Changing a minibinder against a C-type lectin domain

The target is a C-type lectin domain-containing protein from Muroidea.

Target sequence: MSILVIIIHFIVQILERSQQQVSIQKAYAPCPRNWIGVQNKCFYFSEDSSTWTLSQKFCLEQKAQLARFDNMEELNFLKRYKGTSDYWIGLHRESPEHPWRWMDNTEYNSSVPIRGVEDYAYLNSNGISSARIYADRRWICSKPHSYILQCQIPFVSF

Starting binder: MIEIIRRRRRIAYEIIFDRIKRLARRVEQLPESDETEEILDILEELYKFVSRIERIEFLRELEQ

Structure prediction before any mutation:
Amino acid sequence: MSILVIIIHFIVQILERSQQQVSIQKAYAPCPRNWIGVQNKCFYFSEDSSTWTLSQKFCLEQKAQLARFDNMEELNFLKRYKGTSDYWIGLHRESPEHPWRWMDNTEYNSSVPIRGVEDYAYLNSNGISSARIYADRRWICSKPHSYILQCQIPFVSF
Amino acid sequence: MIEIIRRRRRIAYEIIFDRIKRLARRVEQLPESDETEEILDILEELYKFVSRIERIEFLRELEQ
């Protein structure tokens, strides 16, 4: 064991002790105006309609993606909040014989079926269905909620 | 100059996408048949093709 490894070990211990002196708490930052927070995500429900492609472009311009849900609570919120309109979401496939994928190309792996024979997913009153890329629908964007790491450092009053 | 060319190109893509959508709507108003379904498939493939070209050009602009 070299002297360098010993020095690195002490540096790591000092850094760990410094982090132990700072209490860090997680808090949710508020979502942007006109976005709705659910758990650790912000959602945007459009009032306009557009194609799947242009809807995704809008979401990207807002530093978001077409909507993703990670659990049934998020999906149930989206179904309830959407009302009677249909909304594009961030699921697509190359053809009916290919798996559905999210916008980051991770595979859709859920027990909730995507109905229909087309390759672009949307949310309706009954669940998730599919349509052609150029169909006009409202859309939902999602992006992660920003955590505010609150450092609780004791203040010295002046 | 370069910015004017890029802006005109973006407008051209918007026009093409609008025309494809308008054609698809007109075909959907016709009675459903094997022919109308084939035309809708072609229009969808055309939309995807143009969208892919636009994305490639957008990414090239970011590299400059």

All structures and outcomes here are computed predictions, and none is a laboratory measurement.

Q: Step 1 changes the starting binder, our first parent, by Y47H and E54K. In its second helix, Y47 hydrogen-bonds to target T51 and rests against T51, T53, I133 and Y134, while E54 forms a salt bridge with target K57. What happens?

A: The modelled interaction gets much weaker, with no reliable pose, so the parent stays. Histidine may cover too little surface, and lysine may repel target K57, but their effects cannot be separated.

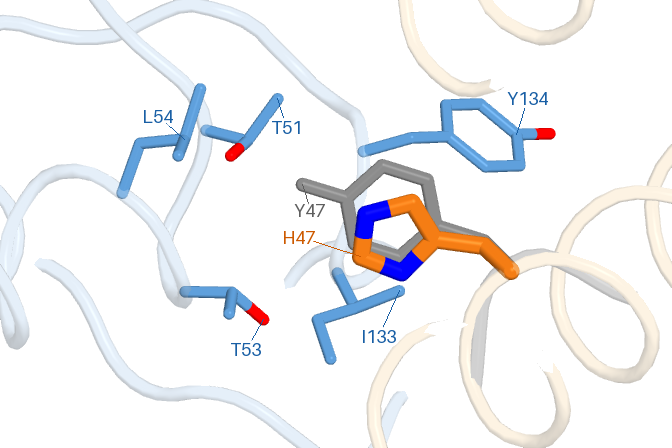
Y47H is laid onto the parent's pose near target T51, T53, I133 and Y134, with the old side chain gray, the new one orange and the target's residues blue. Each close-up shows one of several predicted models, with close polar atoms joined by dashes; the discussion ignores those that don't recur across predictions.

Q: Binder A24, in the first helix, sits against target Y134. How does A24F fare in step 2?

A: It is a poorer predicted binder and is dropped. Its placement is uncertain, perhaps because the ring needs more room than this site offers.

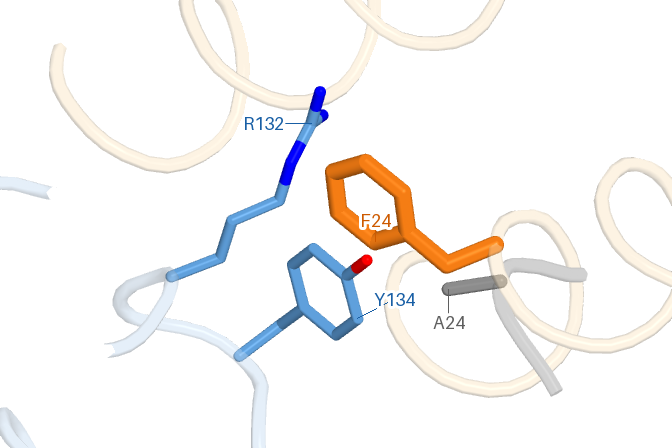
A24F is shown with target R132 and Y134.

Q: Step 3 combines E37L and Y47N. Binder E37, in the second helix, forms a salt bridge with target R132, and Y47 lies across target T51, T53, I133 and Y134. What follows?

A: The modelled interaction gets far weaker, no dependable pose emerges, and neither change is kept. Leucine cannot pair with a charge, and asparagine offers little packing surface; either loss could matter.

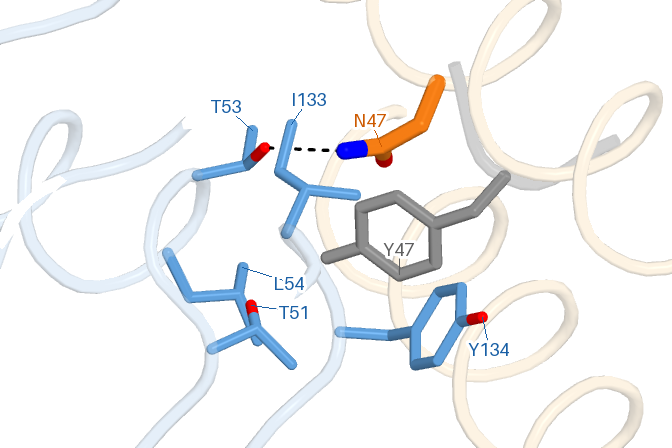
Y47N is shown with target T51, T53, I133 and Y134.

Q: In the second helix, binder K48 pairs with target D119 and leans on Y120 and I133. What does K48Y do in step 4?

A: The modelled interaction gets weaker and the pose becomes doubtful, so K48 stays. A flexible, positive side chain probably suits the acidic neighbour better than a neutral ring.

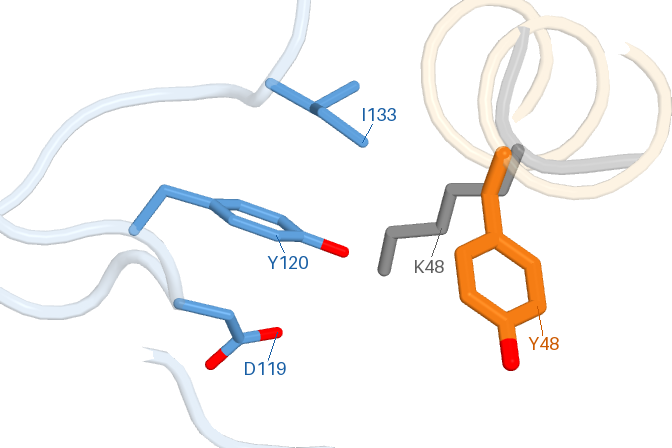
K48Y is shown with target D119, Y120 and I133.

Q: Step 5 tries D41E in the second helix, where binder D41 forms a salt bridge with target R132. Does the extra length matter?

A: Yes, this is a poorer predicted binder, without a trustworthy pose, and D41 remains. The charge is unchanged, so the salt bridge may depend on aspartate's shorter reach.

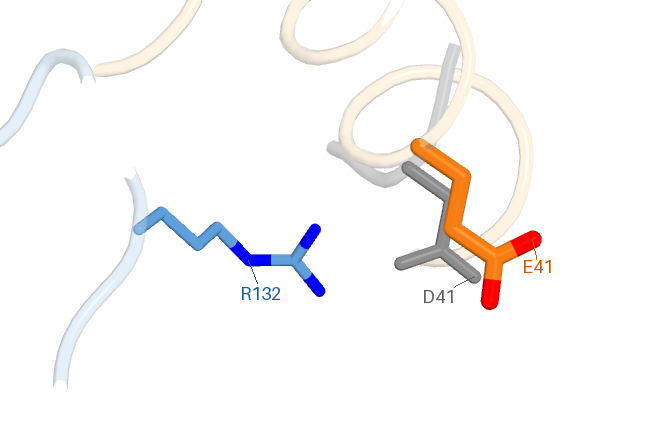
D41E is shown with target R132.

Q: Step 6 makes A24W, at the binder alanine touching target Y134. What is the result?

A: The variant is a much poorer predicted binder and is discarded. It has no settled pose. Together with A24F, this suggests that large rings crowd the site.

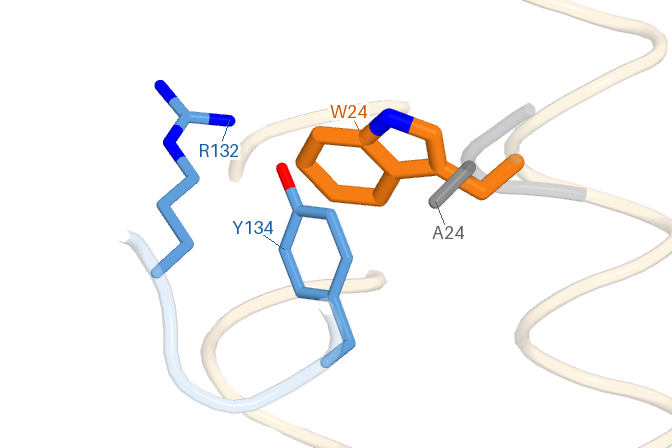
A24W is shown with target R132 and Y134.

Q: Step 7 brings F17Y and E37R. Binder F17, in the first helix, has no consistent target contact, and E37 pairs with target R132. How do they fare?

A: The modelled interaction gets stronger, and this becomes the parent. Y17 touches target L54, while R37 forms a salt bridge with target E118 despite lying near the positive R132. The new packing, the new charge partner or both may be responsible.

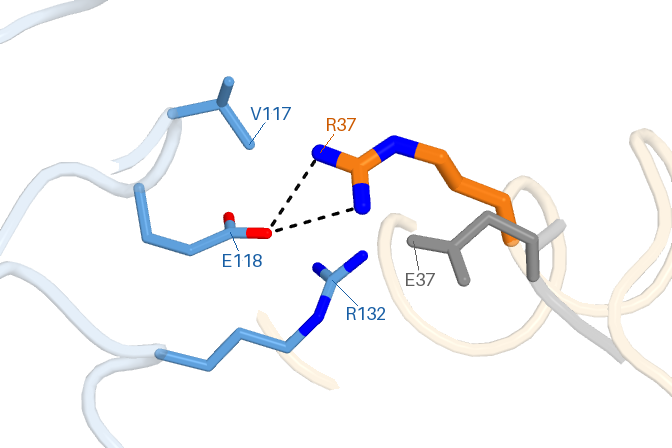
E37R is shown with target V117, E118 and R132.

Q: Binder R55, in the second helix, makes no lasting contact with the target. What comes of R55I in step 8?

A: It gives a better predicted binder and is carried forward. I55 packs against target T53 and K57, where a compact, nonpolar group plausibly fits better than another positive charge. Elsewhere, binder S51 gains a hydrogen bond to target T53, Y47 leaves T53, and binder K21 reaches target Y134.

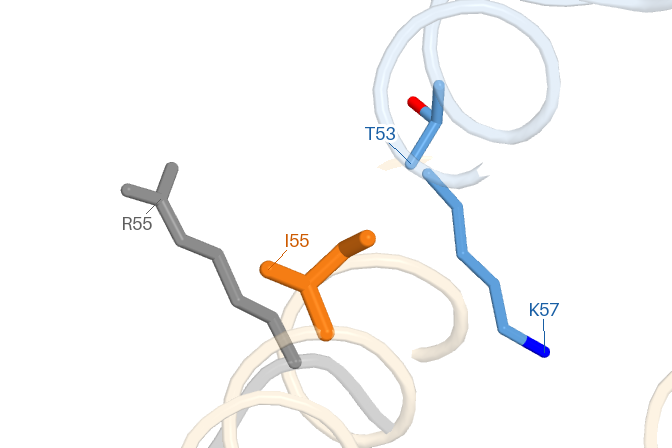
R55I is shown with target T53 and K57.

Q: Step 9 joins E44R and Y47W. In the second helix, binder E44 pairs with target R132, hydrogen-bonds to the I133 backbone, and touches both residues and Y134, close to the like-charged E118. Binder Y47 hydrogen-bonds to target T51 and contacts I133 and Y134. What happens?

A: The modelled interaction gets much weaker, leaving no credible pose, and the parent stands. Arginine could repel target R132 and tryptophan could be too wide, though neither is tested alone.

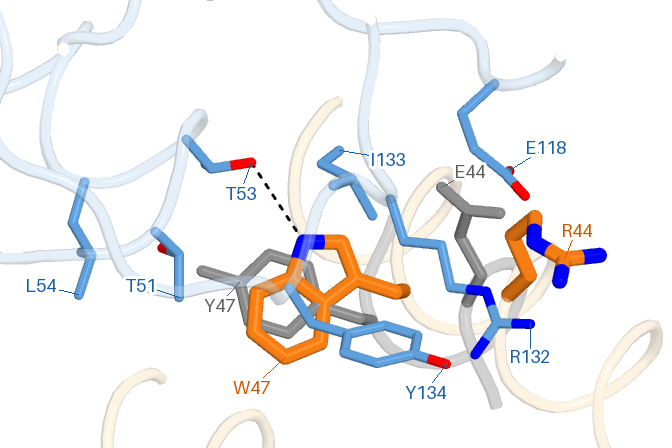
E44R and Y47W are shown with target T51, E118, R132, I133 and Y134.

Q: Step 10 makes L40W and I55M, both in the second helix. Binder L40 rests on target R132, with a backbone hydrogen bond to it, and I55 meets target T53 and K57. What is the effect?

A: This is a far poorer predicted binder, with an unresolved pose, and it is set aside. Tryptophan may crowd target R132, or flexible methionine may fit less snugly than isoleucine.

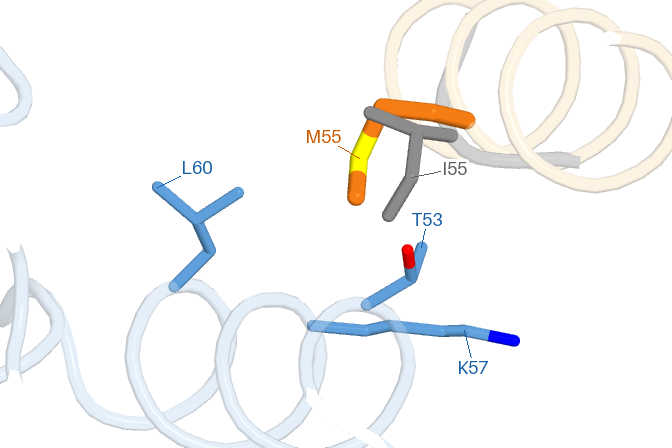
I55M is shown with target T53, K57 and L60.

Q: Step 11 tries L43V and E44S. Binder L43, in the second helix, only grazes target Y134, while E44 engages target R132, I133 and Y134 near E118. How does the pair do?

A: The modelled interaction gets stronger, and both changes enter the parent. V43 packs against target Y134, and S44 hydrogen-bonds to target R132. Binder K48 and R52 gain salt bridges with target E94, although K21 loses Y134 and binder D41 now lies near the like-charged target E118. Smaller side chains may let the helix settle differently, but the credit cannot be divided.

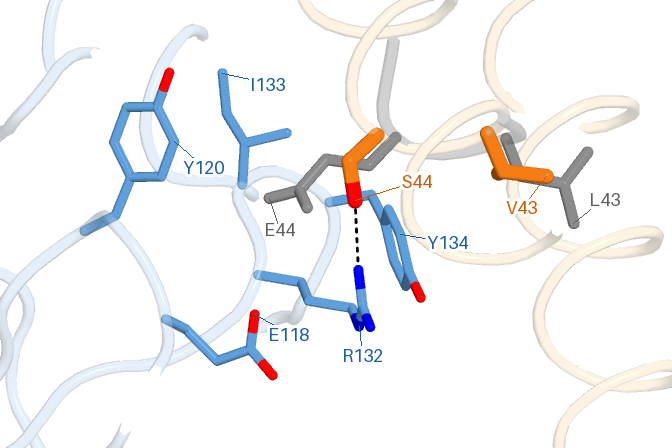
L43V and E44S are shown with target E118, R132, I133 and Y134.

Q: Binder E28, in the first helix, hydrogen-bonds to target Y134, and L40 sits on target R132. What do E28K and L40F do in step 12?

A: They make a much poorer predicted binder with no convincing pose, and both are dropped. Lysine cannot accept a hydrogen bond as glutamate does, and phenylalanine may be too bulky beside target R132.

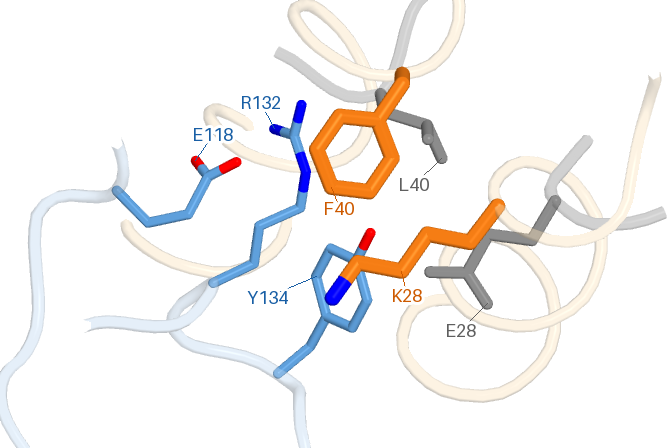
E28K and L40F are laid onto the parent's pose near target E118, R132 and Y134.

Q: In the second helix, binder S51 touches target T53 and hydrogen-bonds to it. What about S51D, in step 13?

A: The modelled interaction gets far weaker and the pose is unreliable, so serine stays. This close contact probably cannot accommodate a larger, charged group that would have to shed its water.

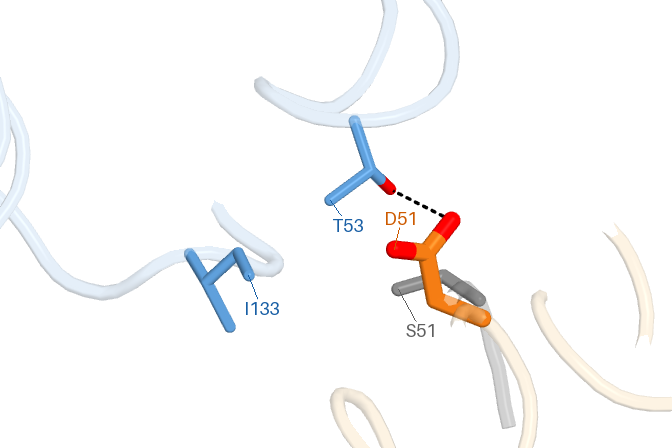
S51D is shown with target T53 and I133.

Q: Step 14 combines L40M and D41N. Binder L40 lies against target R132, and D41 forms a salt bridge with R132 near target E118. What results?

A: The variant is a much poorer predicted binder and is not kept. M40 retains leucine's contacts and adds target Y134, while N41 makes only a hydrogen bond to R132. Losing the salt bridge is a plausible cause, though methionine may contribute.

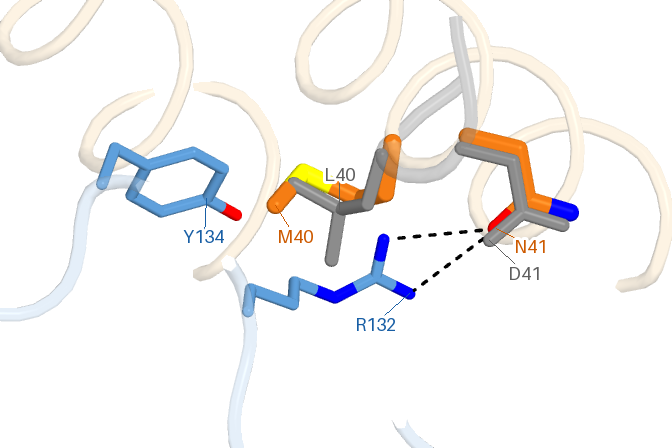
L40M and D41N are shown with target R132 and Y134.

Q: Step 15 makes E54M, where binder E54 pairs with the charge of target K57. How does it fare?

A: It is a better predicted binder and becomes the parent. M54 packs along target K57, whose side chain is mostly hydrocarbon. Binder I55 gains contact with target Q56 and F58 with target L60, while Y17 loses target L54. Broader packing along this target helix apparently outweighs the salt bridge.

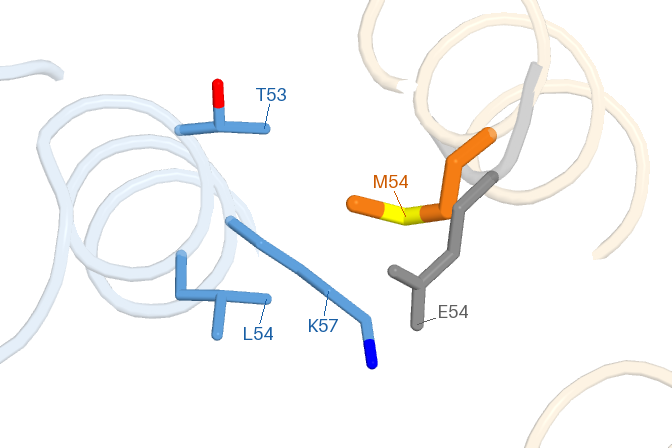
E54M is shown with target T53, L54 and K57.

Q: Step 16 pairs A24I with Y47M. Binder A24 touches target Y134, and Y47 contacts target T51, I133 and Y134, hydrogen-bonding to T51. What changes?

A: The modelled interaction is about the same, so the parent is retained. I24 still meets target Y134, and M47 keeps I133 and Y134 but loses T51. Binder Y17 now hydrogen-bonds to target T51 and T53, possibly compensating. Binder K21 loses its salt bridge with target D136, and R37 parts from target E118 and R132.

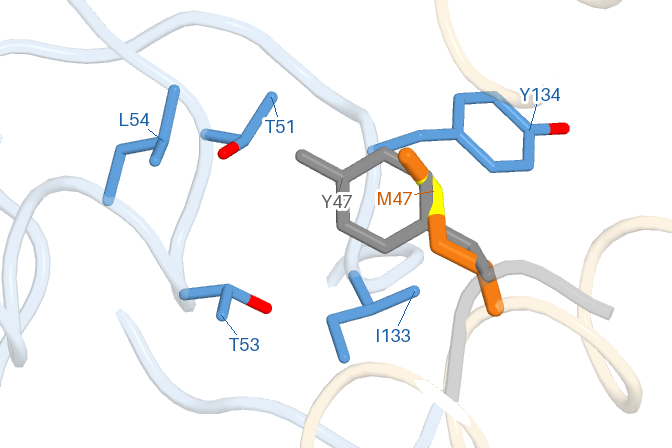
Y47M is shown with target T51, T53, I133 and Y134.

Q: Binder S44 hydrogen-bonds to target R132. What does S44D do in step 17?

A: Predicted binding is essentially unchanged, and serine stays. D44 rests against target R132 and hydrogen-bonds to the I133 backbone, but nearby target E118 and D119 share its charge, perhaps cancelling any gain.

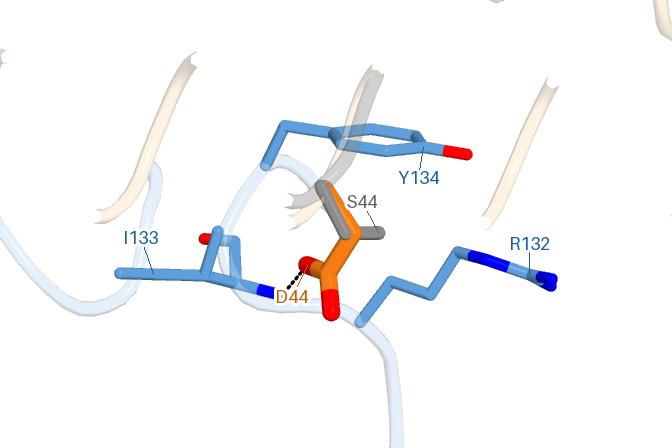
S44D is shown with target R132, I133 and Y134.

The best design is the parent from step 15, carrying F17Y, E37R, L43V, E44S, E54M and R55I. It is a far better predicted binder than the start, with a confidently modelled interface.

Final binder: MIEIIRRRRRIAYEIIYDRIKRLARRVEQLPESDETREILDIVSELYKFVSRIMIIEFLRELEQ

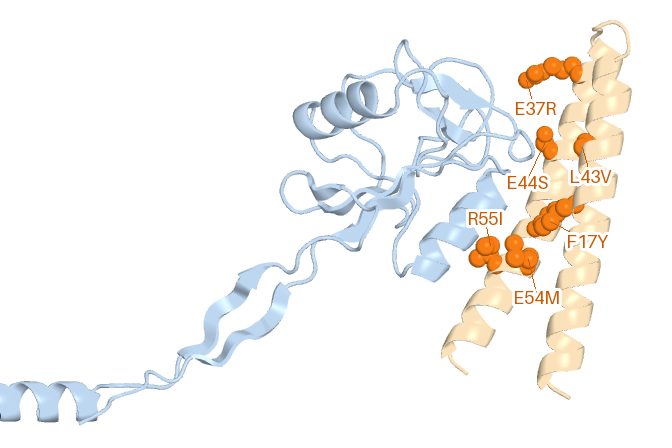
The final complex has the target in pale blue, the binder in pale orange and the side chains that differ from the start as orange spheres.

The predictions favor a binder whose second helix spans the target's R132 to Y134 loop and its T53 to E61 helix. At the loop, they favor binder D41 paired with target R132, L40 alongside, and a small polar residue at 44. Binder R37 reaching target E118 and V43 against target Y134 also feature, although each arrives with another change. Binder Y47 covers target T51, I133 and Y134, with methionine tolerated alongside A24I, and binder K21 pairs with target D136.

Along the target helix, the predictions favor a small, neutral S51 on the binder against target T53, followed by nonpolar M54, I55, F58 and L59 covering the stretch to target E61. They disfavor large rings at binder position 24, tyrosine at 48, glutamate at 41 and aspartate at 51. Replacing binder L40, or putting histidine, asparagine or tryptophan at 47, also looks risky, though that evidence comes only from combined changes.